User: A proline sits in a loop at this site on the S1 motif domain of Arabidopsis thaliana RRP5, an rRNA biogenesis protein. How does my antibody Fv meet it?

Target: DMGVQGYVKNTMSKGCFIILSRTVEAKVRLSNLCDTFVKEPEKEFPVGKLVTGRVLNVEPLSKRIEVTLK

Starting Fv: VH: EVQLVESGGGLVQPGGSLRLSCAASGFPFDDYVLDWVRQAPGKGLEWVADVILEINLLIYNQRFKGRFTLSVDRSKNTLYLQMNSLRAEDTAVYYCARYSLFDLKQRYWGQGTLVTVSS VL: DIQMTQSPSSLSASVGDRVTITCKASQDIENALAWYQQKPGKAPKLLIYSADKLGTGVPSRFSGSGSGTDFTLTISSLQPEDFATYYCQQLRRLPYTFGQGTKVEIK

Predicted complex (target, then binder):
């Protein structure tokens, strides 16, 4: 399955980055943080929060992994 | 020396099952991505599935979802492809290949194993 | 899915010729394109990654160019060992689709 687990690395207005391993990170777009609008993403997804998501895409050479937490 | 050795191919009837193996050696197994790519006789290449071993992520080409599944035996450095409900169009040489998420300069391929699905 | 279309499907050429093969993507794939060479009965071999970067051990007569949707593989001076089928593959979005191939034959 395409499920992953990781920790919030940082959170910003466009979404957040999560750590999947020591060398692999993923991006979660703002619209993929929650089924409802997230007014204060920094409060709901603070650094260090454990999250579980599903992989939407992987770009190997650019090291871009996109995840949804919905 | 990097080696990828596929096995488990053969002749099977439609509706049948096969499990392919890709035995890997000569590199740190957990640091790489392993994938399956297939090629029907006289045809082009088609990506099937891969595993990002560092994060245990299995990724499938959706056209095979439900019929093909990956599993990994880390004690044997082996990737498996379980193929169920096989059809004539699954007839192909199945290649195991390796790359790194951080470096595609070297992409190693096995020599392939032939799967023939025929009545 | 992103469709990858190669041109031509086949070509005939002589040793020493300059050969150009194109690959067109149905959507913008930036530079996420690889080129492979495959000889009959053998596994594919990586030639070019990231659209224009040479794979390890690949002779400098091979080069890649392009970005976005239009990509080119060039062999500056065709050698006897270059008669093969060439494939492009996009790595921008799942599933990682290949072009249908271009067969380069001896004239």
């Amino acid at each position: 399955d395409m499920g992953v687990q990781g920790y919030v690395k940082n959170t910003m207005s466009k979404g957040c980055f999560i750590i999947l391993s020591r060398t692999v990170e993923a991006k979660v777009r703002l619209s993929n943080l929650c089924d409802t609008f997230v007014k204060e993403p920094e409060k709901e997804f603070p650094v260090g929060k454990l999250v579980t998501g599903r992989v939407l895409n992987v770009e190997p050479l650019s090291k871009r992994i996109e995840v949804t937490l919905k | 020396e990097v080696q990828l050795v596929e096995s488990g191919g053969g002749l099977v009837q439609p509706g049948g099952s096969l499990r392919l193996s890709c035995a890997a050696s000569g590199f740190p197994f957990d640091d790489y991505v392993l994938d399956w790519v297939r090629q029907a006789p006289g045809k082009g290449l088609e990506w099937v599935a891969d595993v990002i071993l560092e994060i245990n992520l299995l990724i499938y080409n959706q056209r095979f979802k439900g019929r093909f599944t990956l599993s990994v035996d880390r004690s044997k450095n082996t990737l498996y492809l379980q193929m169920n409900s096989l059809r004539a169009e699954d007839t192909a040489v199945y290649y195991c290949a390796r790359y790194s998420l951080f470096d595609l300069k070297q992409r190693y391929w096995g020599q392939g194993t032939l799967v023939t699905v025929s009545s | 899915d992103i469709q990858m279309t190669q041109s031509p499907s086949s070509l005939s050429a002589s040793v020493g010729d300059r050969v150009t093969i194109t690959c067109k993507a149905s959507q913008d794939i930036e530079n996420a394109l690889a080129w492979y060479q495959q000889k009959p009965g053998k596994a594919p071999k990586l030639l070019i990654y990231s659209a224009d970067k040479l794979g390890t051990g690949v002779p400098s007569r091979f080069s890649g160019s392009g970005s976005g949707t239009d990509f080119t593989l060039t062999i500056s001076s065709l050698q006897p060992e270059d008669f093969a089928t060439y494939y492009c593959q996009q790595l921008r979005r799942l599933p990682y689709t290949f072009g249908q191939g271009t067969k380069v034959e001896i004239k």

Model: That proline, target P60, lies against VH Y99, VH L101 and VL Y96, numbering sequentially along each chain. CDR-L3 follows target N57 to L61, while CDR-H2 covers a patch around target L20 and V24. All structures and binding outcomes here are computed, not measured.

User: What does VH Y99Q + VL L91F do?

Model: Predicted affinity falls sharply. Glutamine loses the tyrosine's contact with target P60 and only grazes L61, which VL 91 still touches as phenylalanine. Side contacts from VH I52 to target V58 and VL L94 to target N57 also go. Uncovering the proline may be costly, though the edits are not separated.

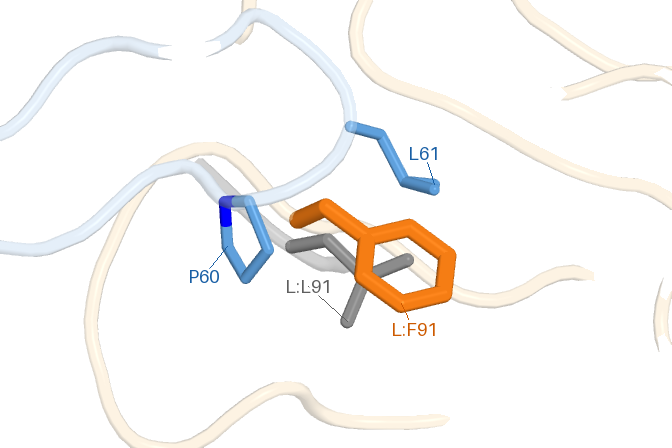
VL L91F beside target P60 and L61, with the old side chain gray, the new orange and target residues blue. Each close-up shows one of several predicted models, with close polar atoms joined by dashes; a bond that most other predictions lack is treated as absent in the text.

User: And VH Q106F + VL R92K?

Model: Predicted affinity rises, and this mutant becomes the parent. Lysine keeps arginine's backbone hydrogen bond to target N57 and salt bridge to E59, still near the like-charged R64. Neither residue at VH 106 steadily touches the target. VL L91 gains target P60 and VH F102 loses target T23, but these shifts do not clearly explain the gain.

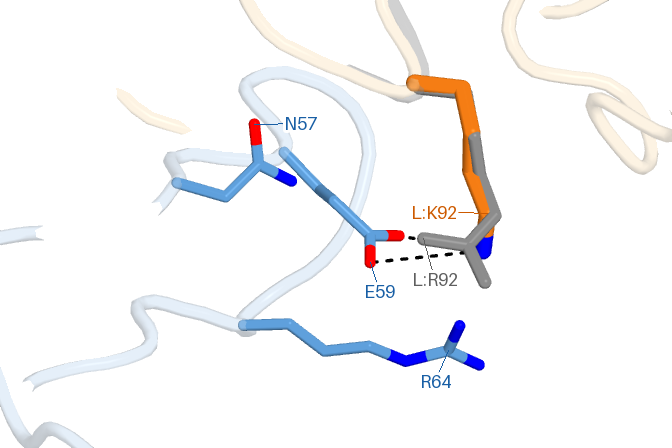
VL R92K with target N57, E59 and R64.

User: What about VH F102M + VL E30Q?

Model: Predicted affinity falls. VH F102 has a backbone hydrogen bond with target P60 and leans on K63, whereas methionine merely brushes T23 and K63. Neutral VL Q30 escapes the like charge of target E59 but gives up a salt bridge to R64. Either loss could matter.

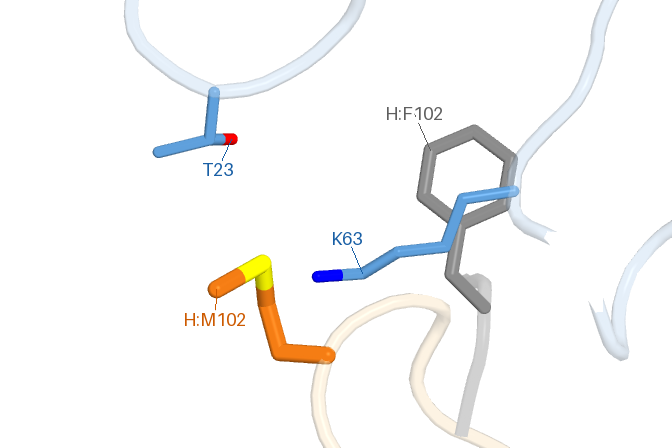
VH F102M near target T23 and K63, with the old binder laid onto the new pose.

User: How does VH L101R + VL Y96N fare?

Model: Predicted affinity falls steeply, and the mutant cannot be placed reliably. In the parent, VH L101 touches target V24, while VL Y96 covers target P60 and hydrogen-bonds to the V58 backbone. A charge and a short amide plausibly suit these nonpolar surroundings poorly.

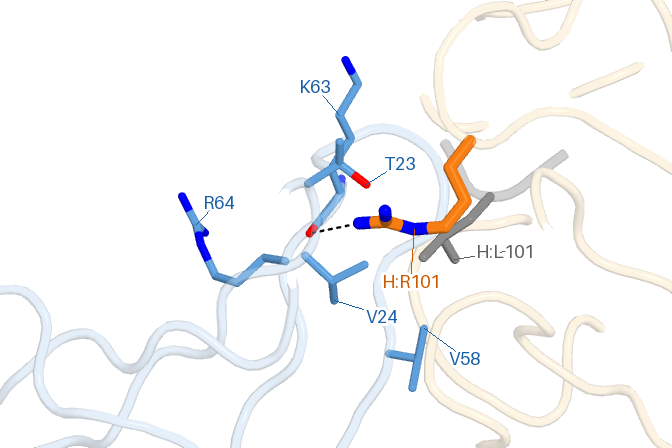
VH L101R with target T23, V24, V58, K63 and R64.

User: VH I55Q + VL R93L?

Model: There is a large fall in predicted affinity. The parent's VH I55 nestles against target L20 and V24, and VL R93 rests on target N57. A polar glutamine may be unwelcome on that greasy patch, but the mutant's placement is too uncertain to tell.

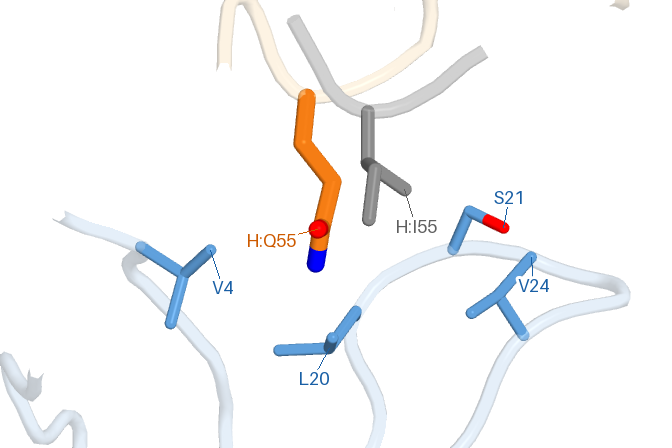
VH I55Q laid onto the parent's pose, by target V4, L20, S21 and V24.

User: What happens with VH L58E + VL L91V?

Model: Predicted affinity falls a long way, with no dependable bound arrangement. VH L58 only skims target D1 and M2 in the parent, whereas VL L91 meets target P60 and L61. Valine may be too short to reach that loop, and glutamate may repel D1.

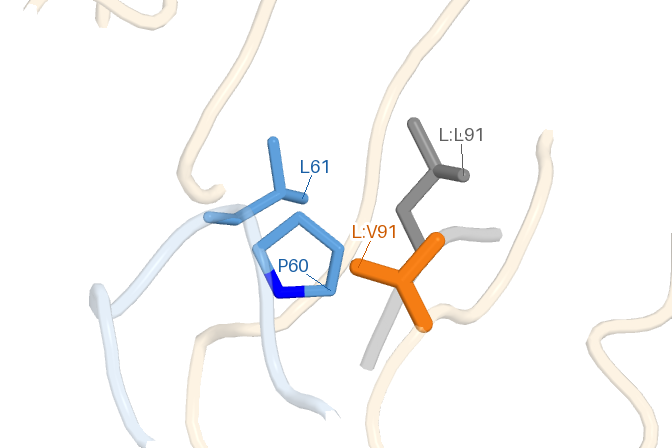
VL L91V beside target P60 and L61.

User: And VH L57V + VH F102Y?

Model: For this pair, predicted affinity falls. Shortening VH L57 keeps target V55 but releases M2 and V4. Tyrosine hydrogen-bonds to target T23, giving up phenylalanine's K63 contact and backbone bond with P60. The new polar contact apparently does not repay the combined losses.

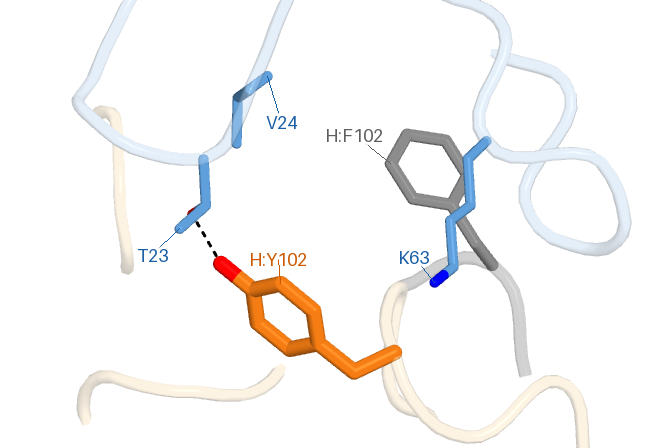
VH F102Y near target T23, V24 and K63, with the old binder laid onto the new pose.

User: What of VH L58V + VL K92R?

Model: Predicted affinity falls, for no reason evident in the contacts. VH 58 still hovers by target D1 and M2, and arginine repeats lysine's interactions with target N57 and E59.

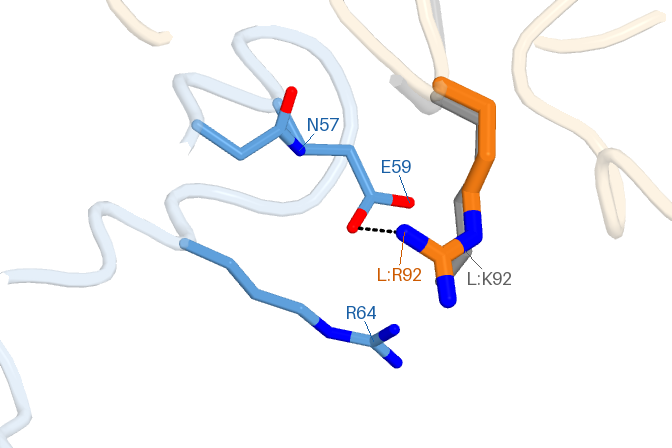
VL K92R with target N57, E59 and R64.

User: How about VL S50M + VL K92H?

Model: The mutant's predicted affinity falls. Methionine settles against target L61, which serine hardly reaches. Histidine keeps the backbone bond to target N57 but exchanges the E59 salt bridge for a hydrogen bond. That exchange or the extra bulk at VL 50 could be responsible.

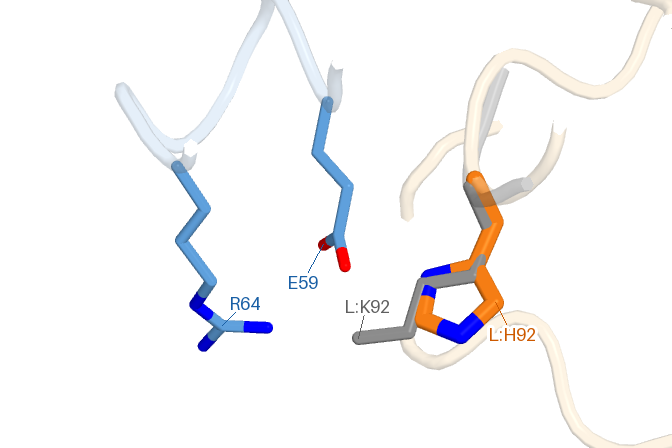
VL K92H beside target E59 and R64.

User: VH S100K + VH L104I?

Model: Predicted affinity rises, so both edits enter the parent. Isoleucine touches target L61 as leucine does, and VH 100 has no stable target contact before or after. A better nonpolar fit or a change in CDR-H3 shape is possible, but the contacts leave the cause open.

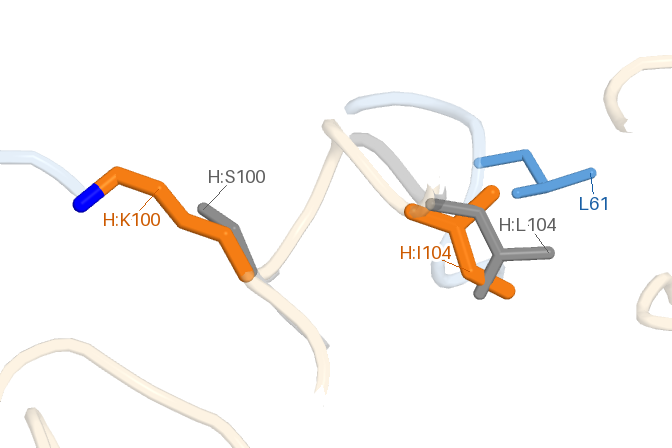
VH L104I and VH S100K with target L61.

User: What does VH F102G + VH R107K do?

Model: It brings a rise in predicted affinity and becomes the parent. Glycine sheds the ring's contacts, by now with target P60, S62, K63 and I65, yet keeps the backbone bond with P60. VH L101 gains target K63, and VH 107 remains without steady contact. Since methionine and tyrosine both lose that bond, the backbone may matter more than the side chain at VH 102, although each variant has a companion edit.

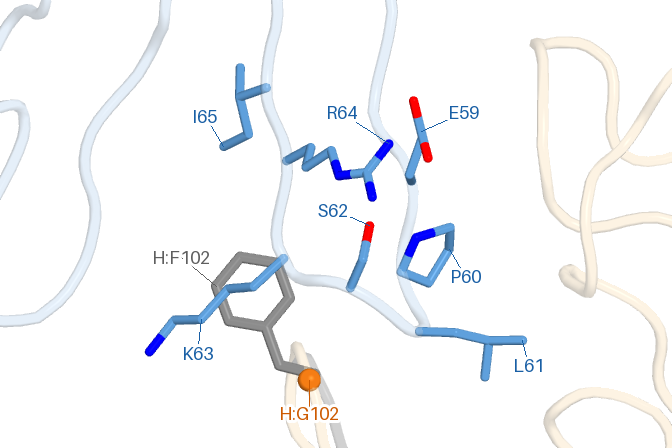
VH F102G beside target residues E59 through I65.

User: And VL E30K + VL K92R?

Model: Predicted affinity holds about level, so the parent stays. Reversing the charge at VL 30 replaces the salt bridge to target R64 with a like-charge pairing, but removes another with E59, so the effects may cancel. Arginine at VL 92 preserves the links to target N57 and E59.

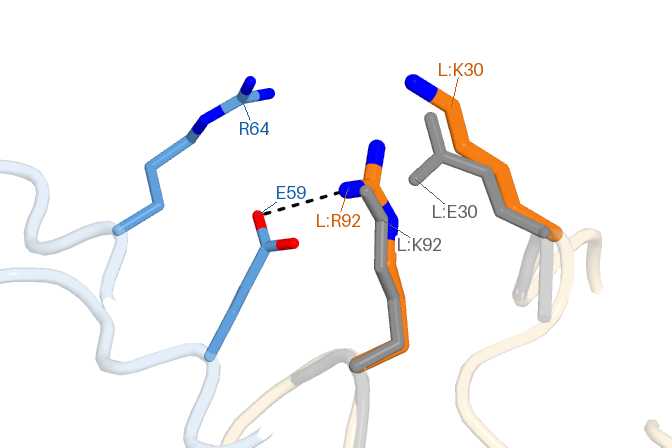
VL K92R and VL E30K with target E59 and R64.

User: What about VH L58M + VL K92R?

Model: Predicted affinity is essentially unchanged, and neither edit is kept. Methionine, like leucine, only grazes target D1 and M2, while arginine mirrors lysine's contacts. This cautions against crediting lysine alone for the earlier gain.

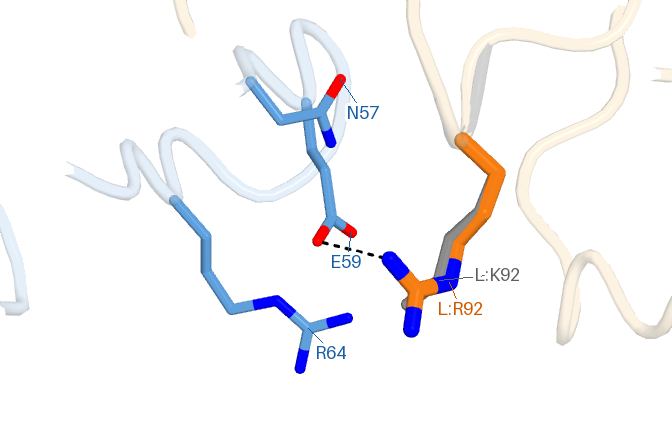
VL K92R near target N57, E59 and R64.

User: VL E30S + VL R93Y?

Model: Little changes in predicted affinity, and the parent stands. Serine loses both the attraction to target R64 and the repulsion from E59, again suggesting a balance. Tyrosine touches target N57 more lightly than arginine does, with no evident net cost.

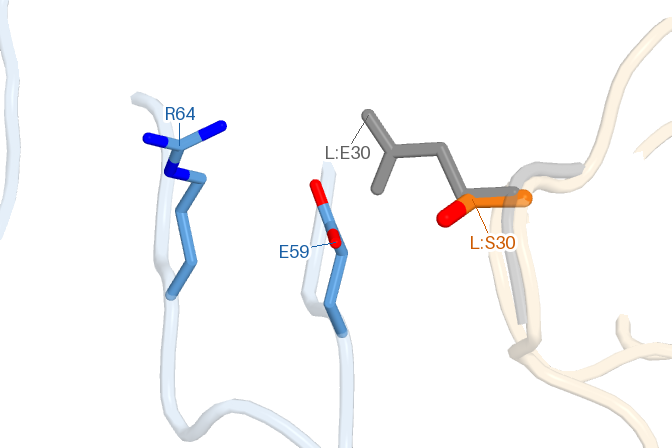
VL E30S beside target E59 and R64.

User: How does VH L58F + VL Y96I fare?

Model: Here predicted affinity falls. VH 58 stays at the fringe by target D1 and M2, but isoleucine loses both the hydrogen bond to the target V58 backbone and the contact with P60. That seems the likelier cause, since tyrosine offers a hydroxyl and a ring together, and the asparagine mutant also suffers.

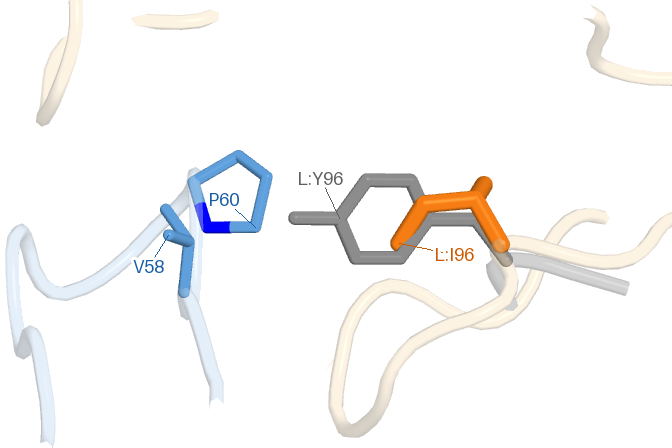
VL Y96I with target V58 and P60.

User: And VL K92D + VL L94I?

Model: Predicted affinity stays about the same, leaving the parent in place. Aspartate swaps the salt bridge with target E59 for a like-charge approach, while isoleucine keeps target N57 and adds V58. Both backbone bonds to N57 survive. Either the added contact compensates, or charge at VL 92 matters little.

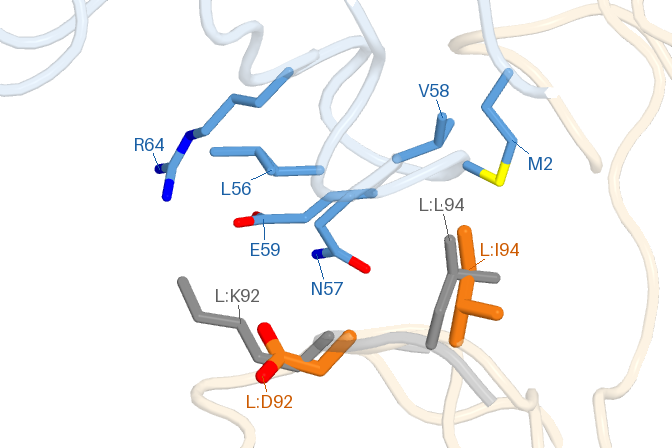
VL K92D and VL L94I with target M2, L56, N57, V58, E59 and R64.

User: Which design comes out best?

Model: The one carrying VH S100K + F102G + L104I + Q106F + R107K and VL R92K, whose predicted affinity rises far above that of the starting Fv.

Final Fv: VH: EVQLVESGGGLVQPGGSLRLSCAASGFPFDDYVLDWVRQAPGKGLEWVADVILEINLLIYNQRFKGRFTLSVDRSKNTLYLQMNSLRAEDTAVYYCARYKLGDIKFKYWGQGTLVTVSS VL: DIQMTQSPSSLSASVGDRVTITCKASQDIENALAWYQQKPGKAPKLLIYSADKLGTGVPSRFSGSGSGTDFTLTISSLQPEDFATYYCQQLKRLPYTFGQGTKVEIK

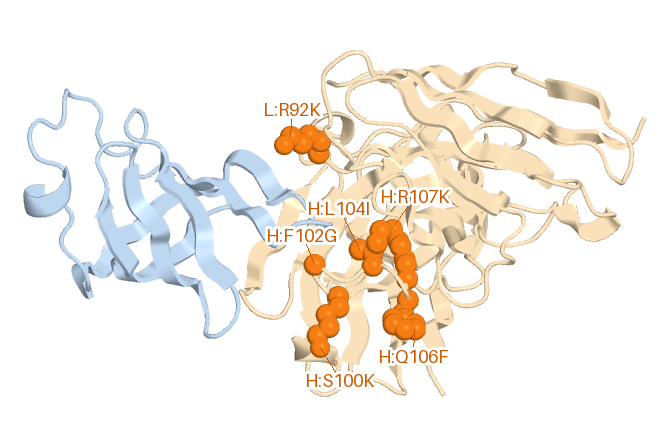
The whole final complex, target pale blue and binder pale orange, with side chains that differ from the start as orange spheres.

User: What does this target want from a binder?

Model: The predictions favor nonpolar cover for target P60 and L61: tyrosines at VH 99 and VL 96, leucines at VH 101 and VL 91, and an aliphatic residue such as isoleucine at VH 104. They also favor hydrophobic VH I55 against target L20 and V24, and VH L57 against target M2 and V55. VH E54 hydrogen-bonds to target S21 and T23, though no mutant tests it.

The favored designs keep backbone hydrogen bonds from VL 92 and VL 94 to target N57, and from VH 102, where glycine suffices, to target P60. Charge at VL 30 and VL 92 appears more negotiable. Because the edits come in pairs, these preferences are inferences, but the predictions argue against putting polar residues on the nonpolar patches, shortening the leucines that reach them, or removing the tyrosines around the proline.